Nanobody design against the Sigma 54 modulation/S30EA-like ribosomal protein from Acidimicrobiales

Target sequence: MTDHPPIVAEALTVHGTLYPDEYAALIEHWSKLDHRLRSFDRHSIGLDLHVHDRDTSSQRVILEATIPGFAPFVAKDDSRDLGASLNHVRDEMIRQLGDAKNKTEPRNNRRLRRTARRSSPDA

Starting nanobody, numbered sequentially along the chain: EVQLVESGGGLVQPGRSLTLSCAASGSTYGLKFIGWYRQAPGKQRELVAAISRRGTEYADSVKGRFTISRDNAKNSIYLQMNSLRPEDTALYYCARGYGPGPNAPYWGQGTQVTVSS

The two are predicted to dock like this:
């Protein structure tokens, strides 16, 4: 068994309230995100999880990923179910990171997508 | 389970120095945020100094006077407080968690610092 900590455990900063059992479950349930992050330099990754107004109708979860060379990645959810929100931002972040890895110039992605689509990705 | 025990508080004259210590026992897995907080009577608890993955942070009111540090071999963190002022009088708490915030999962019982002539 590898005794290196998961990338998520190394990179994650939680803003707001998350209890120890919820943190442990998050690390387990975010193994897919951890796997996606292995495509990047693990020591340069920042993850910021914001949990606002927990256990109210205004609850909001925001996950930000900061990786040098890329524009910040942001996933948001305002479901009243914290577990569901955490799963949603995990899945959205995985999608955004996958999209960024498939492109060669992340900071210019939107411009290049509009003006030069001759390098055809295989579907 | 993590237990945090502060020590080093006391009564000191303005302009003097004091070192607070916080010893941790138990598993500190994932508890990368380490902070000193303080609460003066009638005021909200405030962050004084922290160590996180991004480095060290200080409240503006203590920058240049206080220094946070850690000794991993002793599983301890320290707050060196120089040039103490009466407004530094407070109950000082050590906290560990997953990030900043008033609801860290682990707190010490607090150690009183009183700065008075």

All structures and all effects on binding were predicted by computation, and none was checked by measurement.

1. The first candidate carried Y98H in the binder's CDR3. Y98 had rested against target V14, P20 and Y23, with a main-chain hydrogen bond to the V14 backbone. The change was predicted to be severely damaging, and the starting design remained the baseline. No reliable binding mode emerged, perhaps because the smaller, more polar histidine could not cover this largely nonpolar patch.

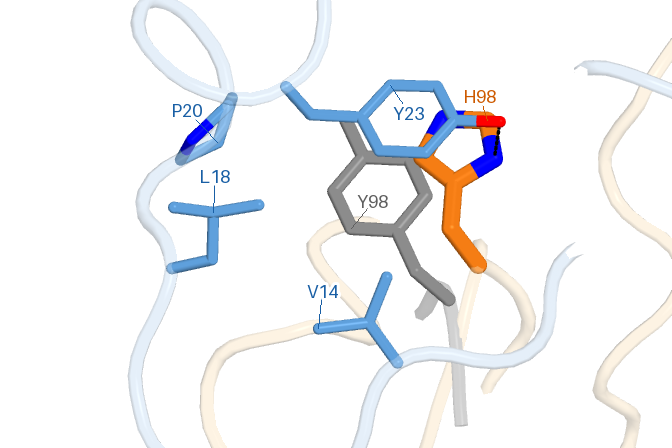
Y98H beside target V14, L18, P20 and Y23, with the old side chain gray, the new one orange and target residues blue. Dashes in these pictures mark polar contacts in a single prediction; the text goes by what most predictions agree on, which may be fewer bonds.

2. P100N replaced a CDR3 proline that lay against target H15. It gave a large predicted loss and was dropped. The nanobody could not be placed with confidence. Proline restricts the backbone and offers a nonpolar ring, so asparagine may have cost both loop shape and packing.

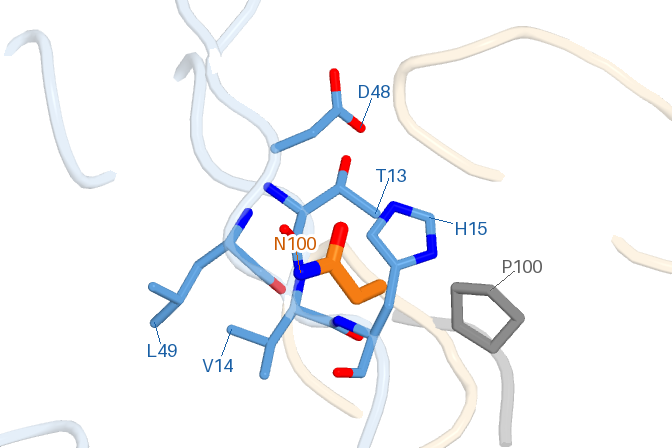
P100N laid onto the earlier design's pose, near target T13, V14 and H15.

3. G30F/Y106V altered a CDR1 glycine that grazed target Y23 and a CDR3 tyrosine that leaned on target P20. The pair was computed to be strongly unfavorable and was not kept. There was no dependable model of the complex. Crowding by the new phenyl ring and loss of the ring over P20 were both plausible causes.

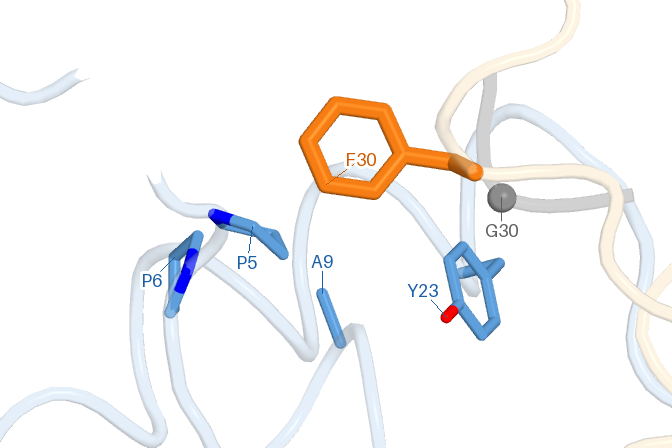
G30F with target P5, P6, A9 and Y23.

4. Next came K32N/Y98M/P105F. In CDR1, K32 had only brushed target A9 and E10; in CDR3, Y98 had covered target V14, P20 and Y23, and P105 had met P20. The set was predicted to destabilize the complex greatly, so the baseline stood. Its binding geometry was uncertain. Removing Y98 again was a likely contributor, although the three effects could not be separated.

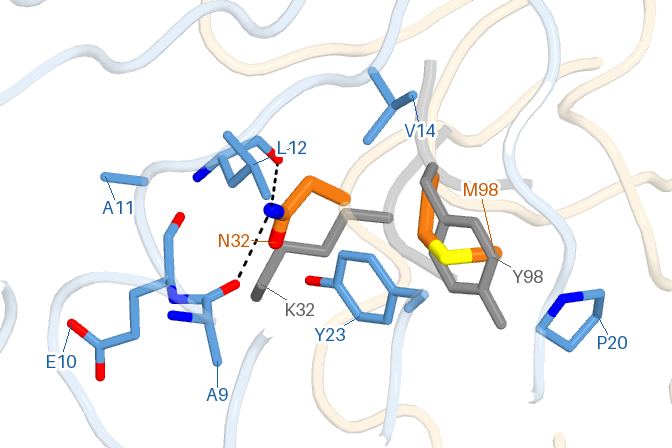
Y98M and K32N with target A9, E10, V14, P20 and Y23.

5. P105L changed only the CDR3 proline that sat against target P20. A large predicted loss followed, and the change was discarded. No convincing placement was found. Leucine is also nonpolar, so its longer reach or its effect on the loop's shape may have been the difficulty.

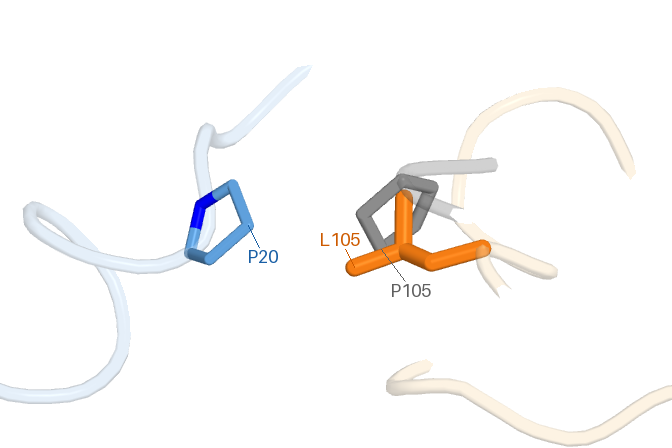
P105L beside target P20.

6. G30L/G99Q/N103D spanned CDR1 and CDR3. G30 had lightly touched target Y23, G99 had skimmed target T13 and V14, and N103 had lain against target T17 and hydrogen-bonded to it. This candidate was predicted to be highly damaging and was set aside. Without a trustworthy structure, disruption of the T17 contact by a charged aspartate was only one possible explanation.

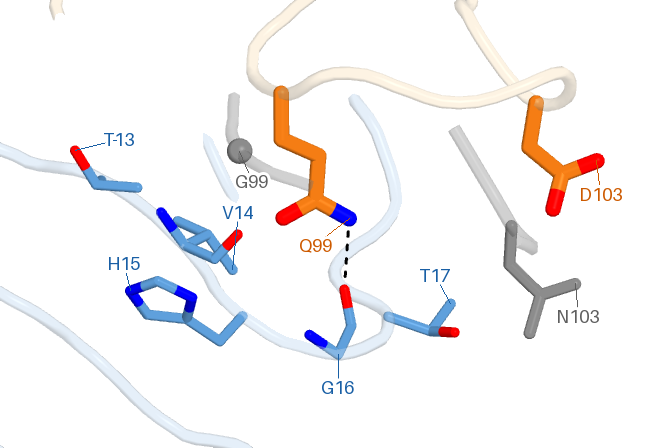
G99Q and N103D along target residues T13 to T17.

7. G30I/A104Y/P105V involved the same two loops. G30 had made marginal contact with target Y23, A104 had no consistent partner, and P105 had pressed on target P20. The combination was predicted to be advantageous and became the baseline. I30 reached target A9, V105 kept the P20 contact, and Y104 had no regular partner either. Elsewhere, binder F33 met target T13, and Y98 gained packing and a backbone hydrogen bond at target L18, while N103 stopped packing against T17. The compact, branched isoleucine and valine may have seated the loops better, but no single change could be credited.

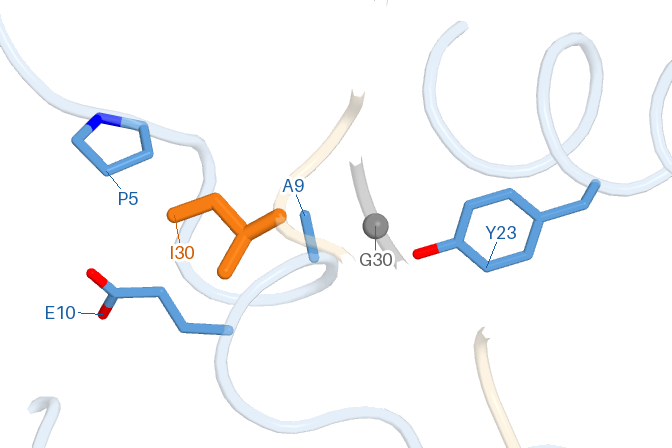
G30I with target P5, A9, E10 and Y23.

8. N103D was then tried alone. In the new baseline, this CDR3 asparagine hydrogen-bonded to the backbone of target V14 and G16. The change was computed to be very unfavorable and was rejected. The complex could not be modelled reliably. An asparagine side chain can donate hydrogen bonds to backbone carbonyls and aspartate cannot, which probably mattered while the residue faced the target's main chain.

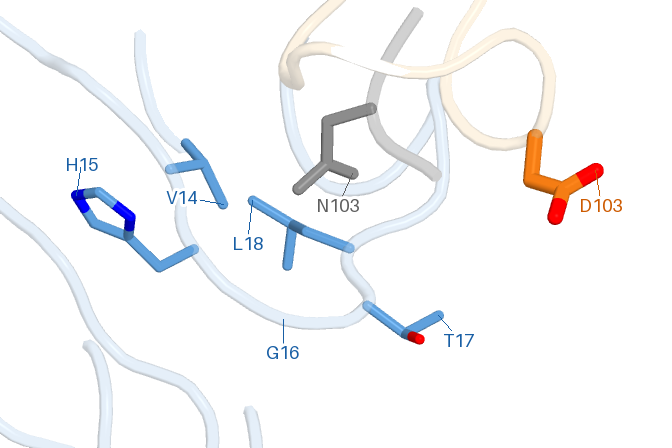
N103D laid onto the earlier design's pose, with target residues V14 to L18.

9. R53Y exchanged a CDR2 arginine that made glancing contact with target A11, T13 and G46. The result was a predicted loss, and arginine stayed. Y53 only brushed target E10, T13 and D48, while binder Y29 gained packing against target P5. Giving up a positive charge near two acidic residues may have outweighed that addition.

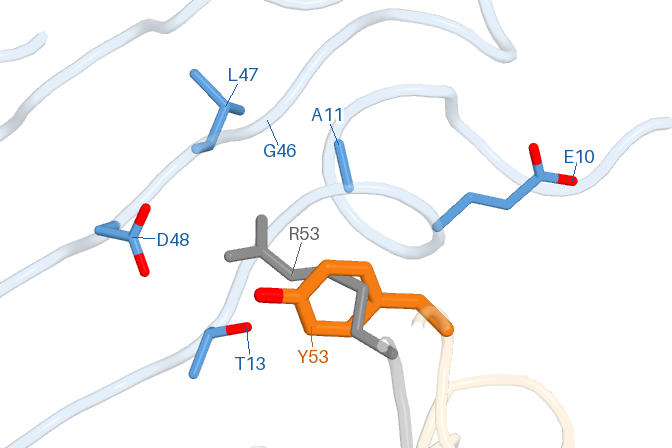
R53Y with target E10, A11, T13, G46 and D48.

10. Y106F removed the hydroxyl from the CDR3 ring lying on target P20. It was predicted to stabilize the complex and was carried forward. F106 rested on the same proline, so the contacts did not explain the gain. Possibly the hydroxyl had no useful partner in this arrangement.

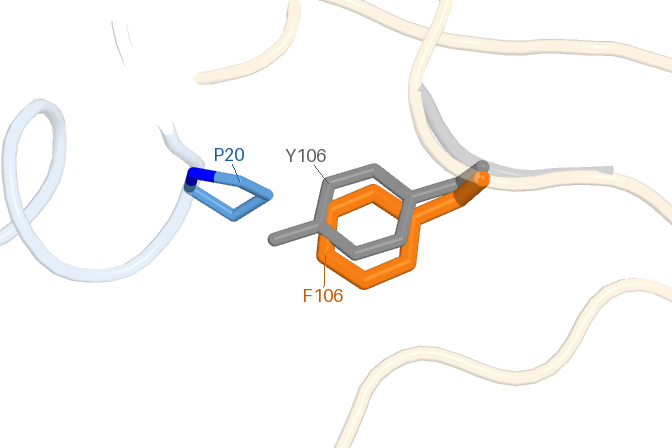
Y106F beside target P20.

11. G99Q added a side chain in CDR3 where glycine had scarcely reached target T13 and V14. Computed to be favorable, it entered the baseline. Q99 lay against V14 and hydrogen-bonded to its backbone, and the nanobody shifted. Binder Y104 gained a hydrogen bond to the target G16 backbone, and F106 reached target D21. CDR1 lost the packing of Y29 on target P6 and of K32 on target E10, along with the I30 backbone hydrogen bond to target Y23. Firmer CDR3 anchoring apparently compensated. The loss in candidate 6 therefore probably reflected the accompanying changes or the earlier loop setting.

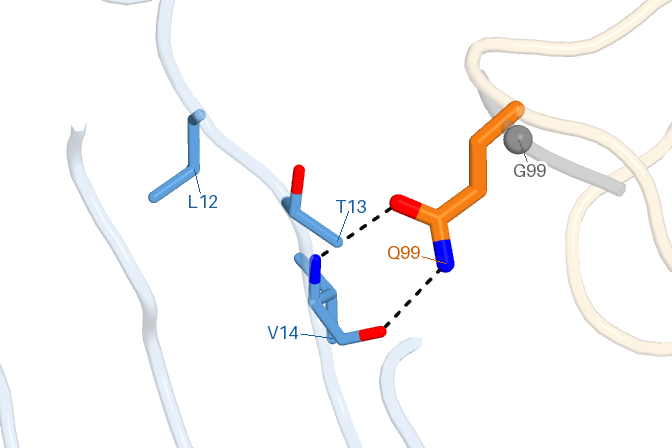
G99Q with target L12, T13 and V14, the old binder laid onto the new pose.

12. Q99F/Y104S/F106Y lay entirely within CDR3. Q99 and Y104 had hydrogen-bonded to the target backbone at V14 and G16, respectively, and F106 had covered target P20 and D21. These changes brought a large predicted loss and were not retained. No credible binding mode remained. Phenylalanine lacks glutamine's polar amide and serine lacks tyrosine's reach, so both backbone links may have been broken.

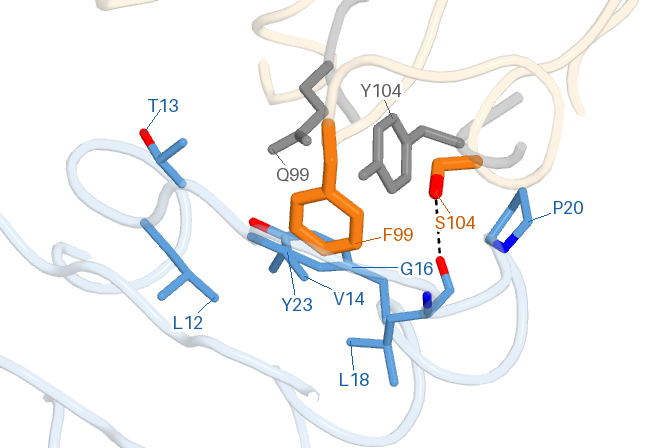
Q99F and Y104S with target T13, V14, G16 and L18.

13. N103D was repeated on the current baseline, where N103 only skirted target L18, Y19 and P20. This time it was predicted to be tolerated, with essentially no difference, and the baseline kept asparagine. D103 made the same faint contacts. Unlike in candidate 8, the asparagine had no hydrogen bonds with the target to lose, which likely explained the contrast.

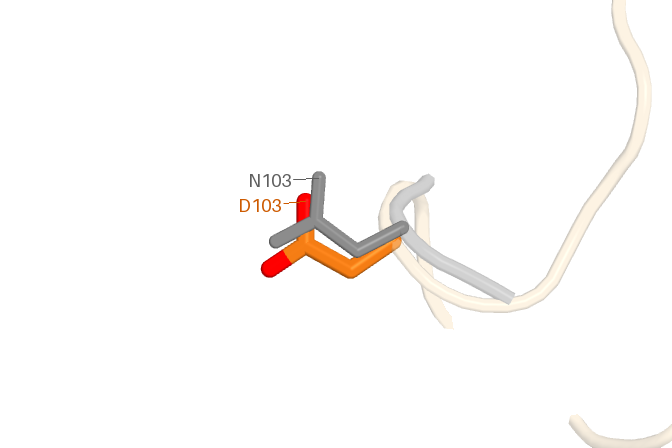
N103D, with no target residue close enough to be drawn.

14. R53K/F106Y paired changes in CDR2 and CDR3. R53 by now hydrogen-bonded to the backbone of target E10, and F106 lay across target P20 and D21. The pair yielded a predicted gain and became the baseline. K53 preserved the E10 bond and the positive charge, while Y106 kept the ring contacts and added a hydrogen bond to D21. The shift in candidate 11 may have given the hydroxyl a partner it had lacked before, though lysine's share of the gain was not isolated.

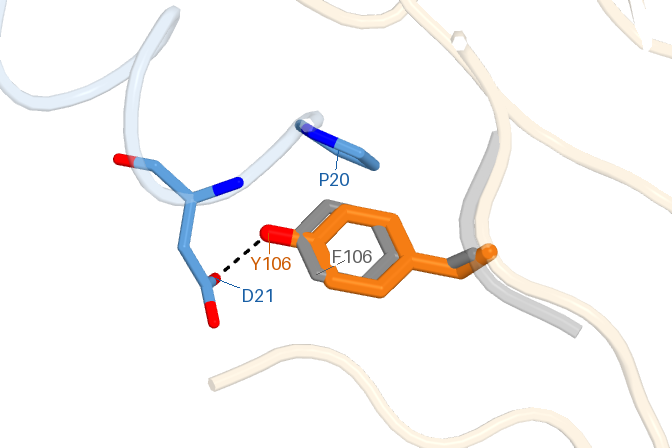
F106Y with target P20 and D21.

15. Y98R replaced the CDR3 tyrosine that nestled among target V14, P20 and Y23 and hydrogen-bonded to the target L18 backbone. It was predicted to destabilize the complex severely, and tyrosine was retained. The variant had no well-defined placement. A flexible, charged side chain probably suited this nonpolar patch poorly, in keeping with the earlier losses whenever Y98 was removed.

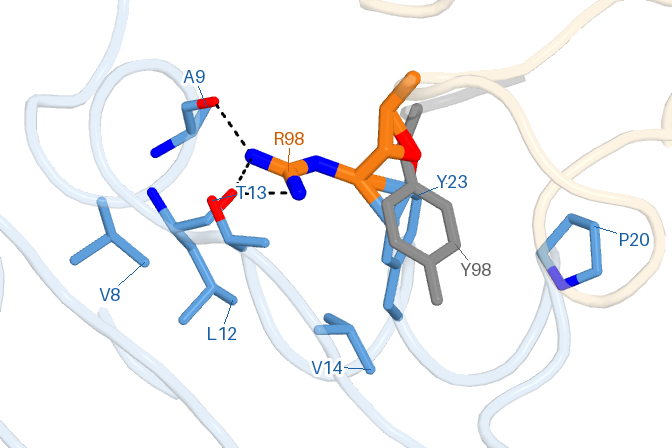
Y98R with target L12, V14, P20 and Y23.

16. V105Q put a polar side chain at a CDR3 position now only just in contact with target P20. It was computed to be strongly unfavorable, and the baseline held. Q105 still grazed P20, but the nanobody moved. I30 regained packing on target A9 and its backbone hydrogen bond to target Y23, and K32 bonded to the target E10 backbone. Meanwhile Y104 lost its bond to target G16, and Y106 lost both its P20 packing and its D21 bond. The longer side chain seemed to have unseated its CDR3 neighbors.

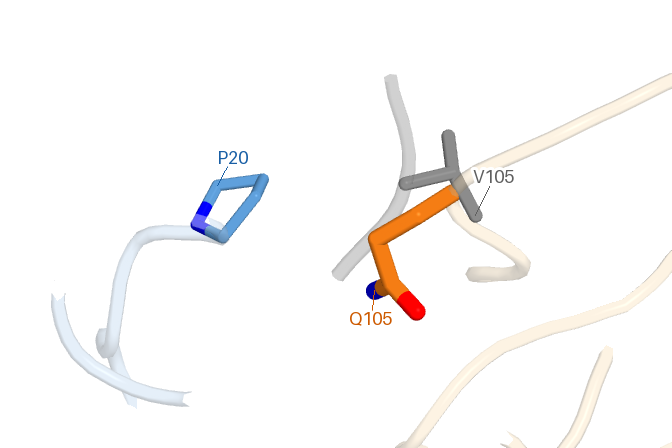
V105Q beside target P20.

The best design was candidate 14, which differed from the start by G30I/R53K/G99Q/A104Y/P105V. It showed a large predicted gain over the starting nanobody, and its interface was modelled with confidence.

Final sequence: EVQLVESGGGLVQPGRSLTLSCAASGSTYILKFIGWYRQAPGKQRELVAAISKRGTEYADSVKGRFTISRDNAKNSIYLQMNSLRPEDTALYYCARGYQPGPNYVYWGQGTQVTVSS

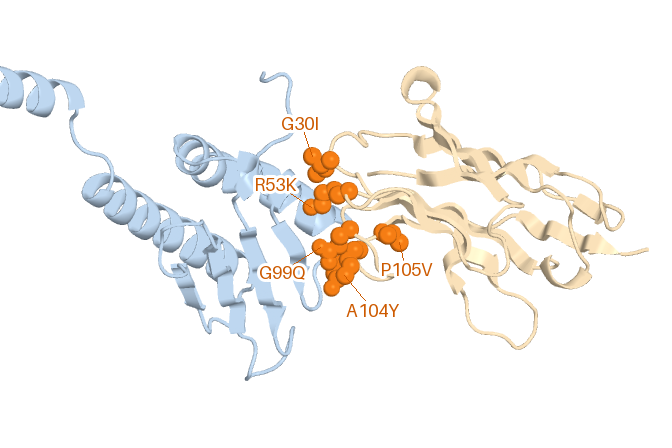
The whole final complex, with the target pale blue, the binder pale orange and the side chains that differ from the start as orange spheres.

The predictions favored an interface carried mainly by CDR3. At its center was tyrosine at 98, covering target V14, P20 and Y23 and bonding to the L18 backbone. Glutamine at 99 and tyrosine at 104 supplied long, hydrogen-bonding residues that engaged the target backbone at V14 and G16. Position 106 suited an aromatic ring over target P20, with a hydroxyl apparently useful once D21 was within reach. In support, binder Y29 lay on target P5 and P6 and bonded to the H4 backbone, nonpolar I30 met target Y23 and A24, and a positive residue at 53 bonded to the target E10 backbone.

The predictions disfavored replacing Y98, exchanging P100 for asparagine, putting tyrosine at 53, and using side chains longer than valine at 105. Aspartate at 103 was disfavored while that position bonded to the target backbone, but was tolerated once those bonds were gone.